# Mutating a nanobody against a redoxin domain-containing protein

The target, a redoxin domain-containing protein from a Bacteroidota bacterium: MKMSLITIVLSMIMFFGSTAQNTLGEIPNFILFNPDNTVFTNRNLAADRASLFVFFDVTCDHCQHAVSILSTRSKECEKLDIYLISLDNIASVNDFINKYGKDLVNRKNVIVLQDLMNQFIKNFKPNKYPSVYLYSPEKKLILHDEEDLDLEKLFTIISASKK

The starting nanobody, numbered sequentially along its chain: QVQLQESGGGLVQAGGSLRLTCALSERTSSNLFLGWFRQPPGKEREFVASLDWSDGDTHYTDSVKGRFTISRDNAENTLYLQMNSLKTEDTAVYYCAAVPLSFRRGEQKKLYWGQGTQVTVSS

Backbone model:
């Protein structure tokens, strides 16, 4: 199937979705940490998979809702990698995910990362919690969303790309 | 393996200055991402400042911007934290931290910590 019409539609949606999306077009460099304090950088991203970055805080009600939606709809996300990123300590993050994201626990495509050195904040520049970034396998920004509490735009894009 | 040793802590009057030093293991030629963290009494360790060794890029937590300066000396393999206009809330154990970014030398790509140095700011 040629990519002409679907690619054009996705590009137009990205252009009209947020004024900030084009200025952040490529995934920023980052240094994040796995729960065992080993490093996770851009080189750890899979080259052939889309990446969903979810920046959250364990005390944020909207974050609870977003993670619960991702959990409930986790089977729709099997072809992308989900990075759950927080400034919070790992014990609090684990409690949060076990409570609100139970269907995300132990999935191979779901990775928990800590922003111990504020590199996500510095480089991605989120404005509020939760902050959701979807990147293509080519590491180009498809969606940055901080306003859609039900993640409807995200799942519309995910559904369209399965075709 | 990277080794970190902090020094320069002590007791200082509010409004005063201190310079913390972090000695890195000798002859490490790795590209490093470096930082200072602090642990206030009864609180969790928190980020203070970072420096990317490769391009000198820095970042500061909001509470120290304009008062603290992170810097390096390549020849001495040393990281510094210049702390000016100190406040009592700056009282903490300060830790140097390093992340080796080199794909050589057999070092694990993880966060390495020093043992810490105490900074006490009196009113």
């Amino acid at each position: 199937m040629k990519m002409s019409l679907i690619t054009i539609v996705l590009s137009m949606i990205m252009f009209f979705g947020s004024t900030a999306q084009n200025t952040l077009g490529e995934i920023p460099n980052f240094i994040l940490f796995n729960p065992d304090n080993t490093v996770f950088t851009n080189r750890n991203l899979a080259a052939d998979r889309a990446s969903l970055f979810v920046f959250f805080d364990v005390t944020c009600d909207h974050c609870q809702h977003a993670v619960s939606i991702l959990s409930t709809r986790s089977k729709e996300c099997e072809k992308l990698d989900i990075y759950l990123i927080s400034l919070d300590n790992i014990a609090s993050v684990n409690d949060f995910i076990n409570k609100y994201g139970k269907d995300l626990v132990n999935r191979k495509n779901v990775i928990v990362l800590q922003d111990l050195m504020n590199q996500f904040i510095k480089n991605f520049k989120p404005n509020k919690y939760p902050s959701v970034y979807l990147y293509s396998p080519e590491k180009k920004l498809i969606l940055h969303d901080e306003e859609d509490l039900d993640l409807e735009k995200l799942f519309t894009i995910i559904s369209a790309s399965k075709k | 393996q990277v080794q970190l040793q902090e020094s320069g802590g002590g007791l200082v009057q509010a409004g005063g200055s201190l310079r913390l030093t972090c000695a890195l293991s000798e002859r490490t030629s790795s590209n490093l991402f470096l930082g200072w963290f602090r642990q206030p009494p009864g609180k969790e360790r928190e980020f203070v400042a970072s420096l990317d060794w490769s391009d000198g890029d820095t970042h500061y937590t909001d509470s120290v911007k304009g008062r603290f300066t992170i810097s390096r000396d390549n020849a001495e393999n040393t990281l510094y934290l210049q702390m000016n206009s100190l406040k009592t809330e700056d009282t903490a154990v300060y830790y140097c931290a390093a992340v080796p970014l080199s794909f050589r030398r057999g070092e694990q790509k993880k966060l390495y910590w020093g043992q810490g140095t105490q900074v006490t700011v009196s009113s």

Every structure and binding outcome here was computed rather than measured.

Trial 1. With L111F, binding was expected to fall far below that of the starting design, the first baseline. In CDR3, Leu111 had packed against the target's Phe33 and made a backbone hydrogen bond with its Asn37. The variant had no reliable pose, perhaps because a phenyl ring was too bulky here.

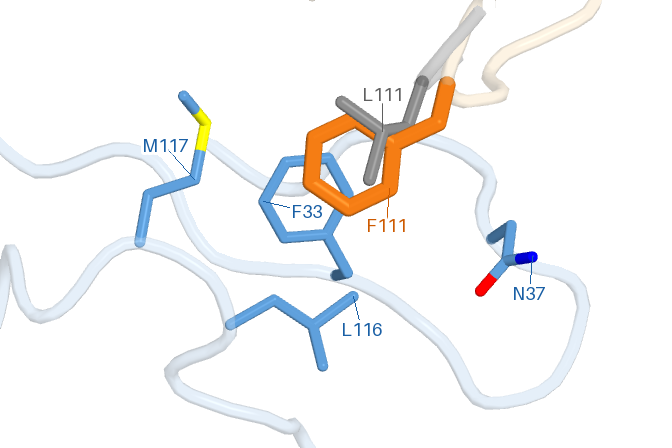
L111F overlaid on the baseline pose near target Phe33 and Asn37, with the old side chain gray, the new one orange and target residues blue. These views use one predicted model apiece and draw its polar contacts as dashes; the text goes by what most predictions agree on, which may be fewer bonds.

Trial 2. Incorporating L111I was predicted to reduce affinity sharply. Isoleucine matches leucine in size and hydrophobicity but branches closer to the backbone, and it too gave no dependable pose. The fit against the target's Phe33 apparently depended on shape as well.

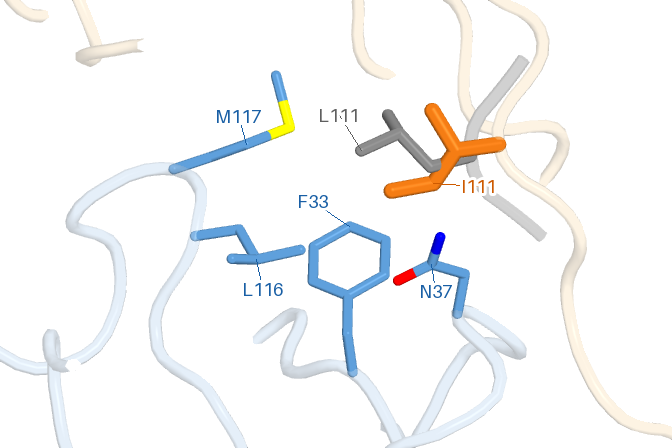
L111I overlaid on the baseline pose near target Phe33 and Asn37.

Trial 3. For D57Y, the predicted verdict was a large loss. Asp57 in CDR2 had formed a salt bridge with Lys122 on a target helix. Neutral tyrosine cannot supply that charge pairing, which may be why the variant could not be placed with confidence.

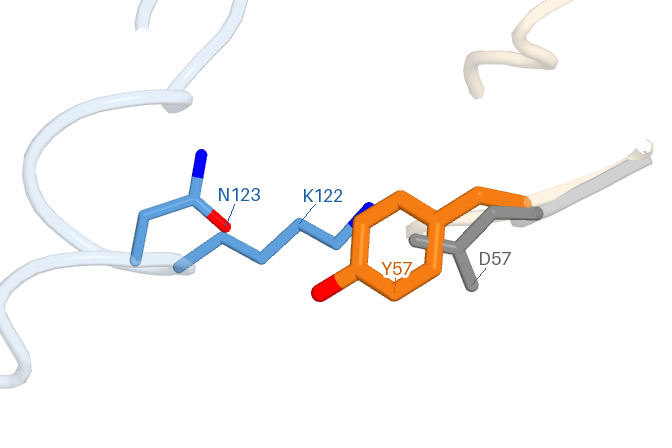
D57Y overlaid on the baseline pose near target Lys122 and Asn123.

Trial 4. With K109P, the modelled complex seemed more tightly bound. Lys109 in CDR3 had rested against the target's Val39 and hydrogen-bonded to it, backbone to backbone. Proline kept that bond, presumably through its carbonyl, and its ring may have stiffened the loop in a useful shape. K109P joined the baseline.

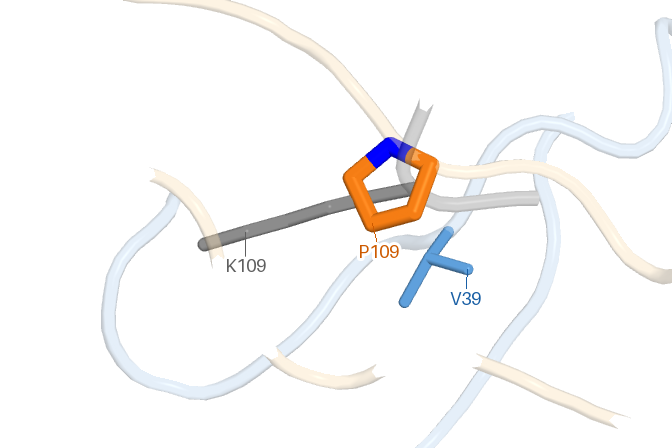
K109P beside target Val39.

Trial 5. Once L111D was introduced, binding was expected to drop steeply. Aspartate put a charge where leucine had met the ring of the target's Phe33, and no credible pose emerged. With larger, differently branched and charged replacements all faring badly, the site seemed to need leucine's particular hydrophobic shape.

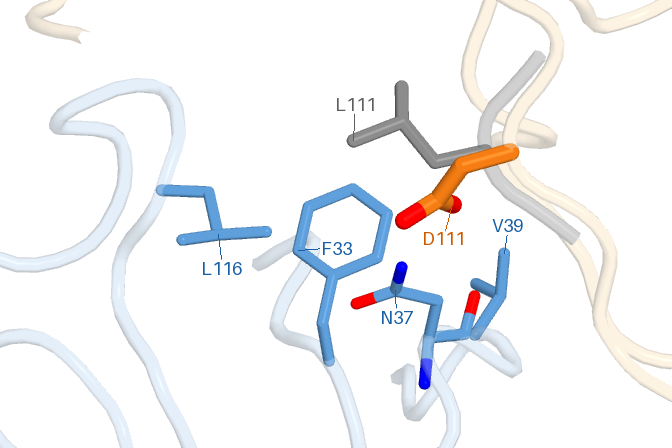
L111D overlaid on the baseline pose near target Phe33, Asn37 and Val39.

Trial 6. Incorporating Q108R was predicted to boost affinity. Gln108 in CDR3 had simply packed against the target's Thr38. Arginine kept that contact, added a hydrogen bond to the same residue and formed a salt bridge with the target's Asp36. Its reach and positive charge plausibly suited this polar patch, and Q108R was carried forward.

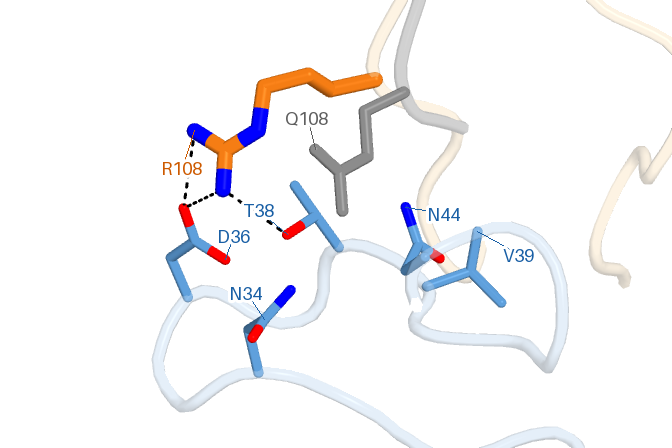
Q108R near target Asp36, Thr38 and Asn44.

Trial 7. K110Y came back as a predicted loss. Lys110 in CDR3 had lain against the target's Thr38, while tyrosine touched both Thr38 and Asn37. The wider contact did not explain the result, though a flexible, charged side chain may suit this polar stretch better than a ring.

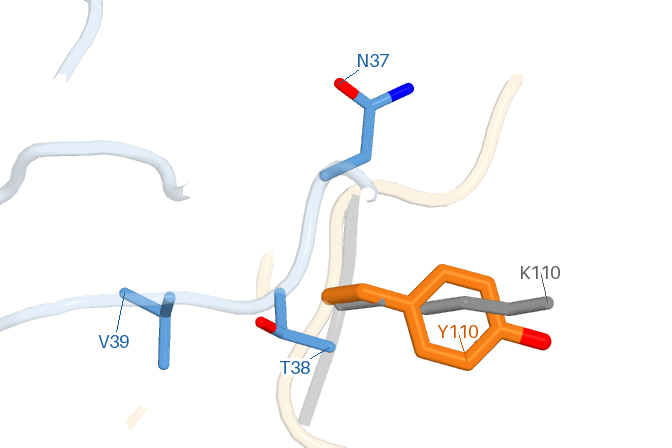
K110Y beside target Asn37, Thr38 and Val39.

Trial 8. With F33E, the modelled complex seemed far more loosely bound. The binder's Phe33, in CDR1, had packed against the target's Ile31, Met117 and Gln119. Glutamate still touched the first two and hydrogen-bonded to Gln119, while the binder's Asp52 gained a salt bridge with target Lys122. However, the binder's Ser50 lost its hydrogen bond to Gln119, and its Arg108 lost the bonds to Asp36 and Thr38. A charge probably sat poorly against the greasy Ile31 and Met117.

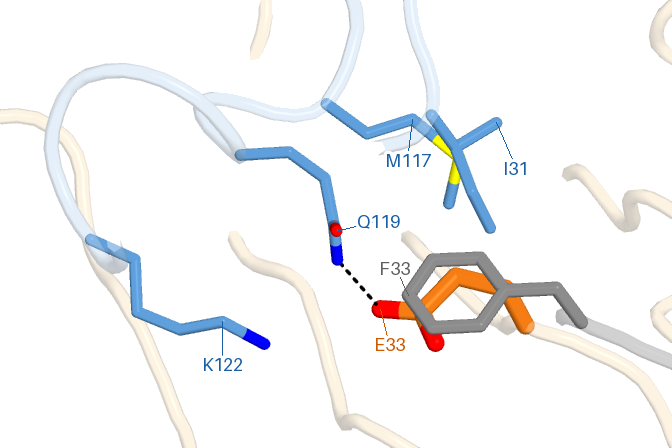
F33E among target Ile31, Met117, Gln119 and Lys122.

Trial 9. With L34I in place, binding was expected to increase. This CDR1 position only grazed the target's Met117 with either side chain, and the binder's framework residue Glu44 stopped packing against target Asn89. The contacts offered no explanation for the gain, but L34I became part of the baseline.

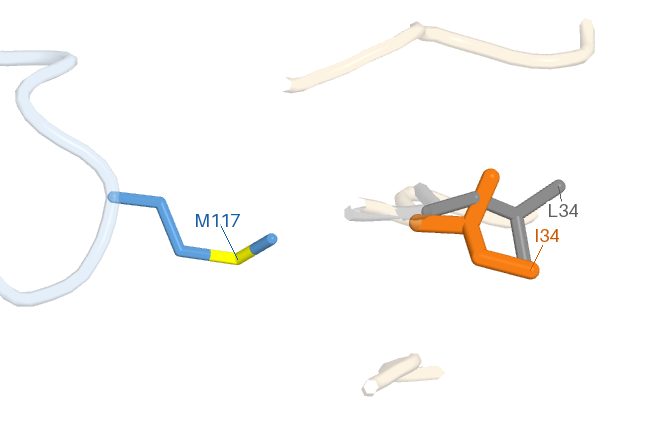
L34I near target Met117.

Trial 10. Incorporating F103K was predicted to reduce affinity greatly. Phe103 in CDR3 had packed against the target's Val39, whereas lysine made no lasting contact. The hydrogen bond from binder Ser50 to target Gln119 also disappeared. A flexible, charged side chain was probably a poor substitute for a ring covering the hydrophobic valine.

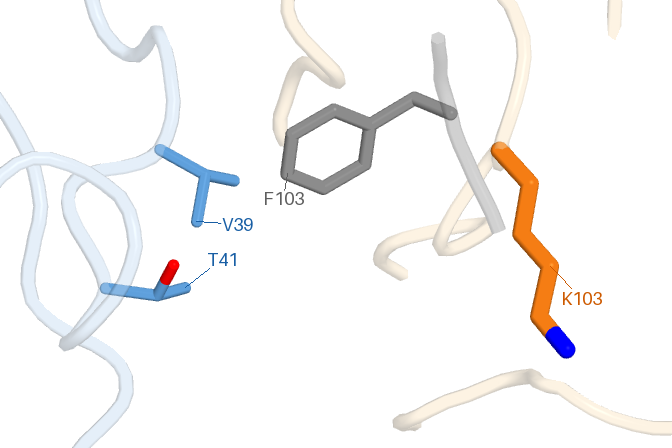
F103K near target Val39 and Thr41.

Trial 11. For N31D, the predicted verdict was neutral. Neither asparagine nor aspartate held a contact with the target from this CDR1 position, which likely explains the tolerance. The binder's Glu44 picked up a hydrogen bond to target Asn89 without evident benefit, and the baseline kept Asn31.

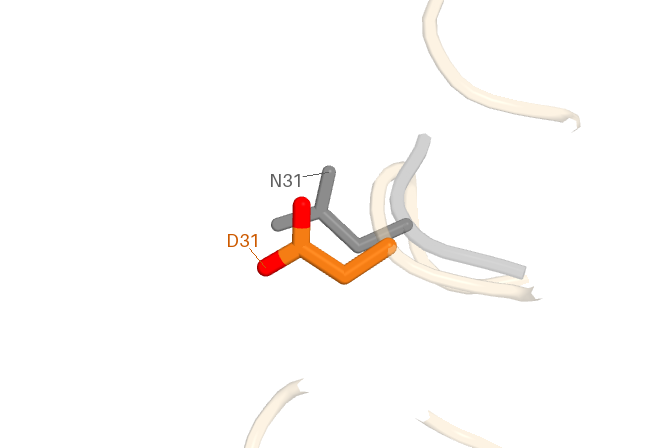
N31D, with no target residue close enough to be drawn.

Trial 12. With P109S, the modelled complex seemed more loosely bound. In this baseline, Pro109 both packed against the target's Val39 and made the backbone hydrogen bond, and serine kept only the bond. Since lysine, proline and serine all made that bond, proline's advantage more likely came from its rigid, nonpolar ring.

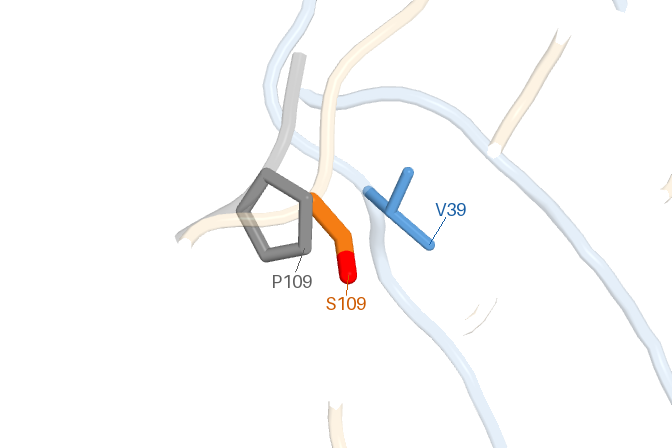
P109S beside target Val39.

Trial 13. Once L101F was introduced, binding was expected to decrease sharply. Leu101 in CDR3 had packed against Ile31 in a target loop, and phenylalanine left the complex without a trustworthy pose. The larger, flatter side chain may not have fitted the available space.

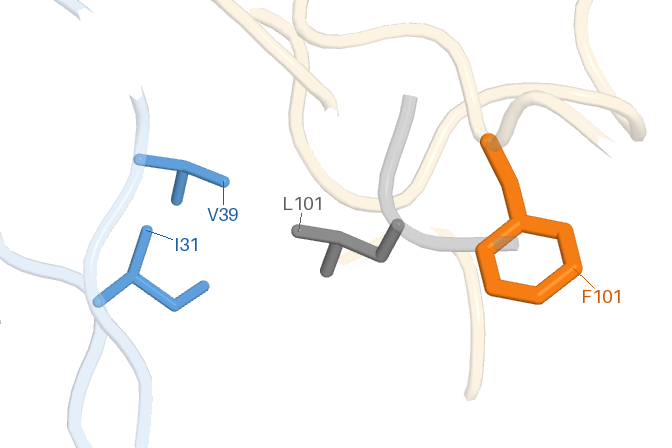
L101F overlaid on the baseline pose near target Ile31 and Val39.

Trial 14. Incorporating R108Q, a return to the starting residue, was predicted to cut affinity heavily. By now Arg108 showed only packing against the target's Thr38, which glutamine retained, although binder Ser50 lost its hydrogen bond to target Gln119. The result supported arginine here, but the earlier salt bridge, absent from this baseline, could not be the whole reason.

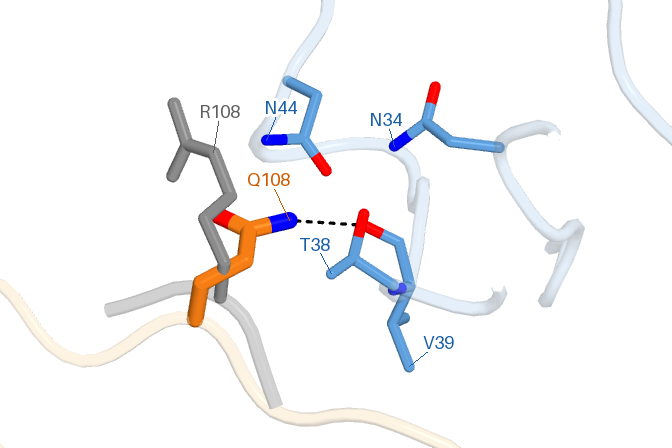
R108Q near target Thr38, Val39 and Asn44.

Trial 15. V99N came back as a large predicted loss. Val99 in CDR3 had packed against two strand residues of the target, Phe33 and Val39. Asparagine gave no reliable pose, plausibly because its polar amide would have been buried against nonpolar side chains.

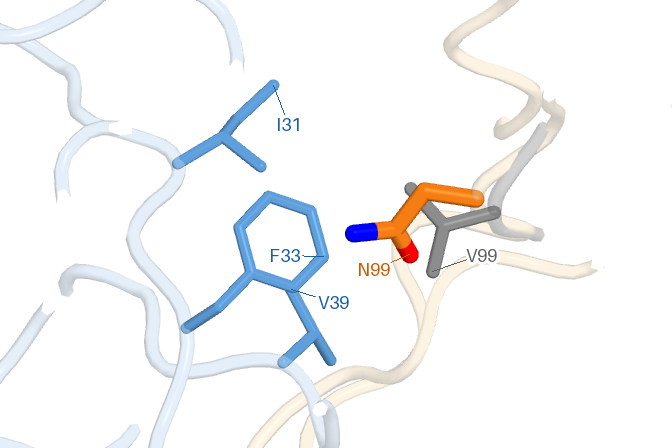
V99N overlaid on the baseline pose near target Ile31, Phe33 and Val39.

Trial 16. With R105K, the modelled complex seemed about as tightly bound as before. Arg105 in CDR3 had only brushed the target's Arg43, and lysine made no persistent contact, so there was probably little to lose. The binder's Glu44 regained packing and a hydrogen bond with target Asn89, again without clear benefit. The baseline kept Arg105.

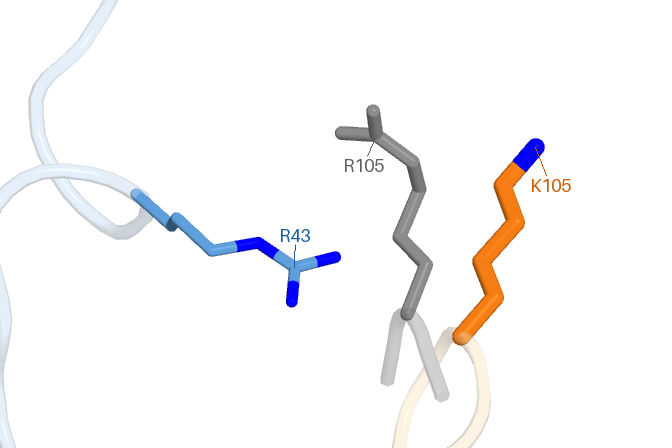
R105K near target Arg43.

Trial 17. With R108V in place, binding was expected to fall far below the baseline. Valine packed against the target's Thr38 as arginine had, but the bond between binder Ser50 and target Gln119 was lost again. Neither a polar nor a hydrophobic substitute matched arginine, suggesting that its length or charge mattered.

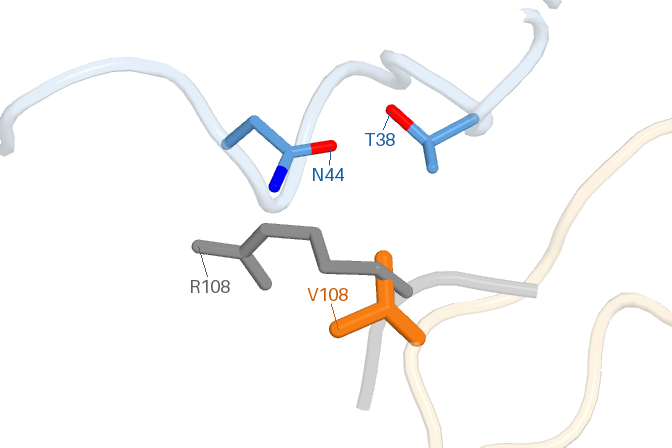
R108V near target Thr38 and Asn44.

Trial 18. Incorporating F33Y was predicted to reduce affinity substantially. Tyrosine preserved the ring's packing against the target's Ile31, Met117 and Gln119 and added a hydrogen bond to Gln119, while the binder's Ser50 lost its own bond to that residue. Glutamate had made the same exchange, so a polar group here may compete for Gln119 or shift the pose.

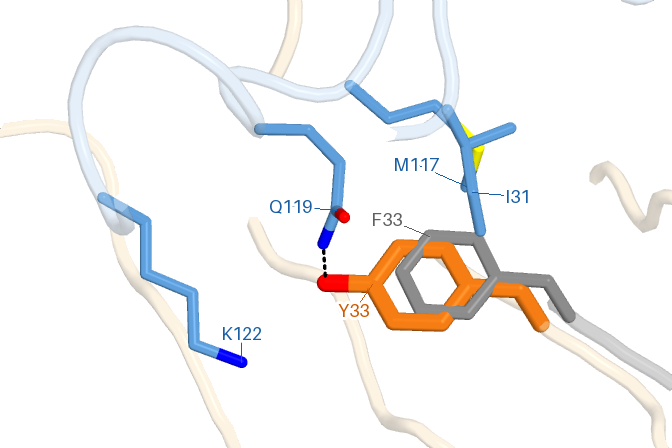
F33Y among target Ile31, Met117, Gln119 and Lys122.

The best design carried L34I, Q108R and K109P. It was predicted to bind far better than the starting nanobody, with moderate confidence in the modelled interface.

Its sequence: QVQLQESGGGLVQAGGSLRLTCALSERTSSNLFIGWFRQPPGKEREFVASLDWSDGDTHYTDSVKGRFTISRDNAENTLYLQMNSLKTEDTAVYYCAAVPLSFRRGERPKLYWGQGTQVTVSS

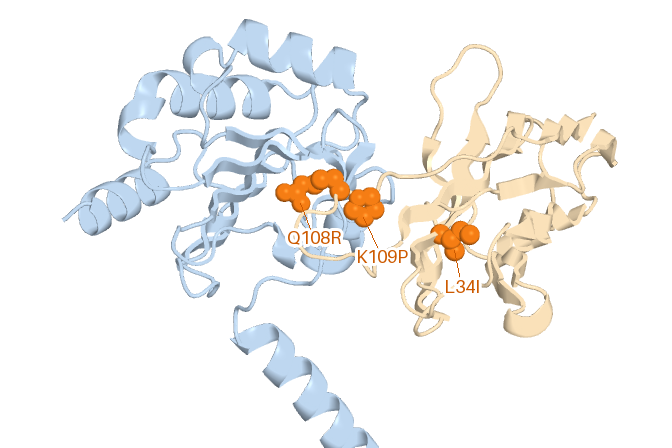
The whole final complex, with the target pale blue, the binder pale orange and side chains that differ from the start as orange spheres.

The predictions favored a closely fitted hydrophobic cover over the target's Ile31, Phe33, Val39 and Met117. On the binder, that meant phenylalanine at 33 and 103, valine at 99, and leucine at 101 and 111. Framework residues Phe37 and Phe47 also packed against the target's Leu116 to Asn118 loop, though neither was varied.

Along the target's Asn37 to Val39 strand, the predictions favored backbone hydrogen bonds from the binder's Pro109 and Leu111, with long, positively charged side chains at 108 and 110 against Thr38. They also preferred isoleucine at binder position 34, for unclear reasons, and aspartate at 57 opposite the target's Lys122. The bond from binder Ser50 to target Gln119 vanished in several variants predicted to be much weaker, but Ser50 itself was never mutated. Binder positions 31 and 105 tolerated the modest swaps tried.

The changes to avoid, by these predictions, were polar or charged groups in the hydrophobic cover, bulkier or differently branched replacements for its leucines, and loss of the charges at binder positions 57, 108 and 110. An extra hydrogen bond or a wider contact was not enough by itself to improve predicted binding.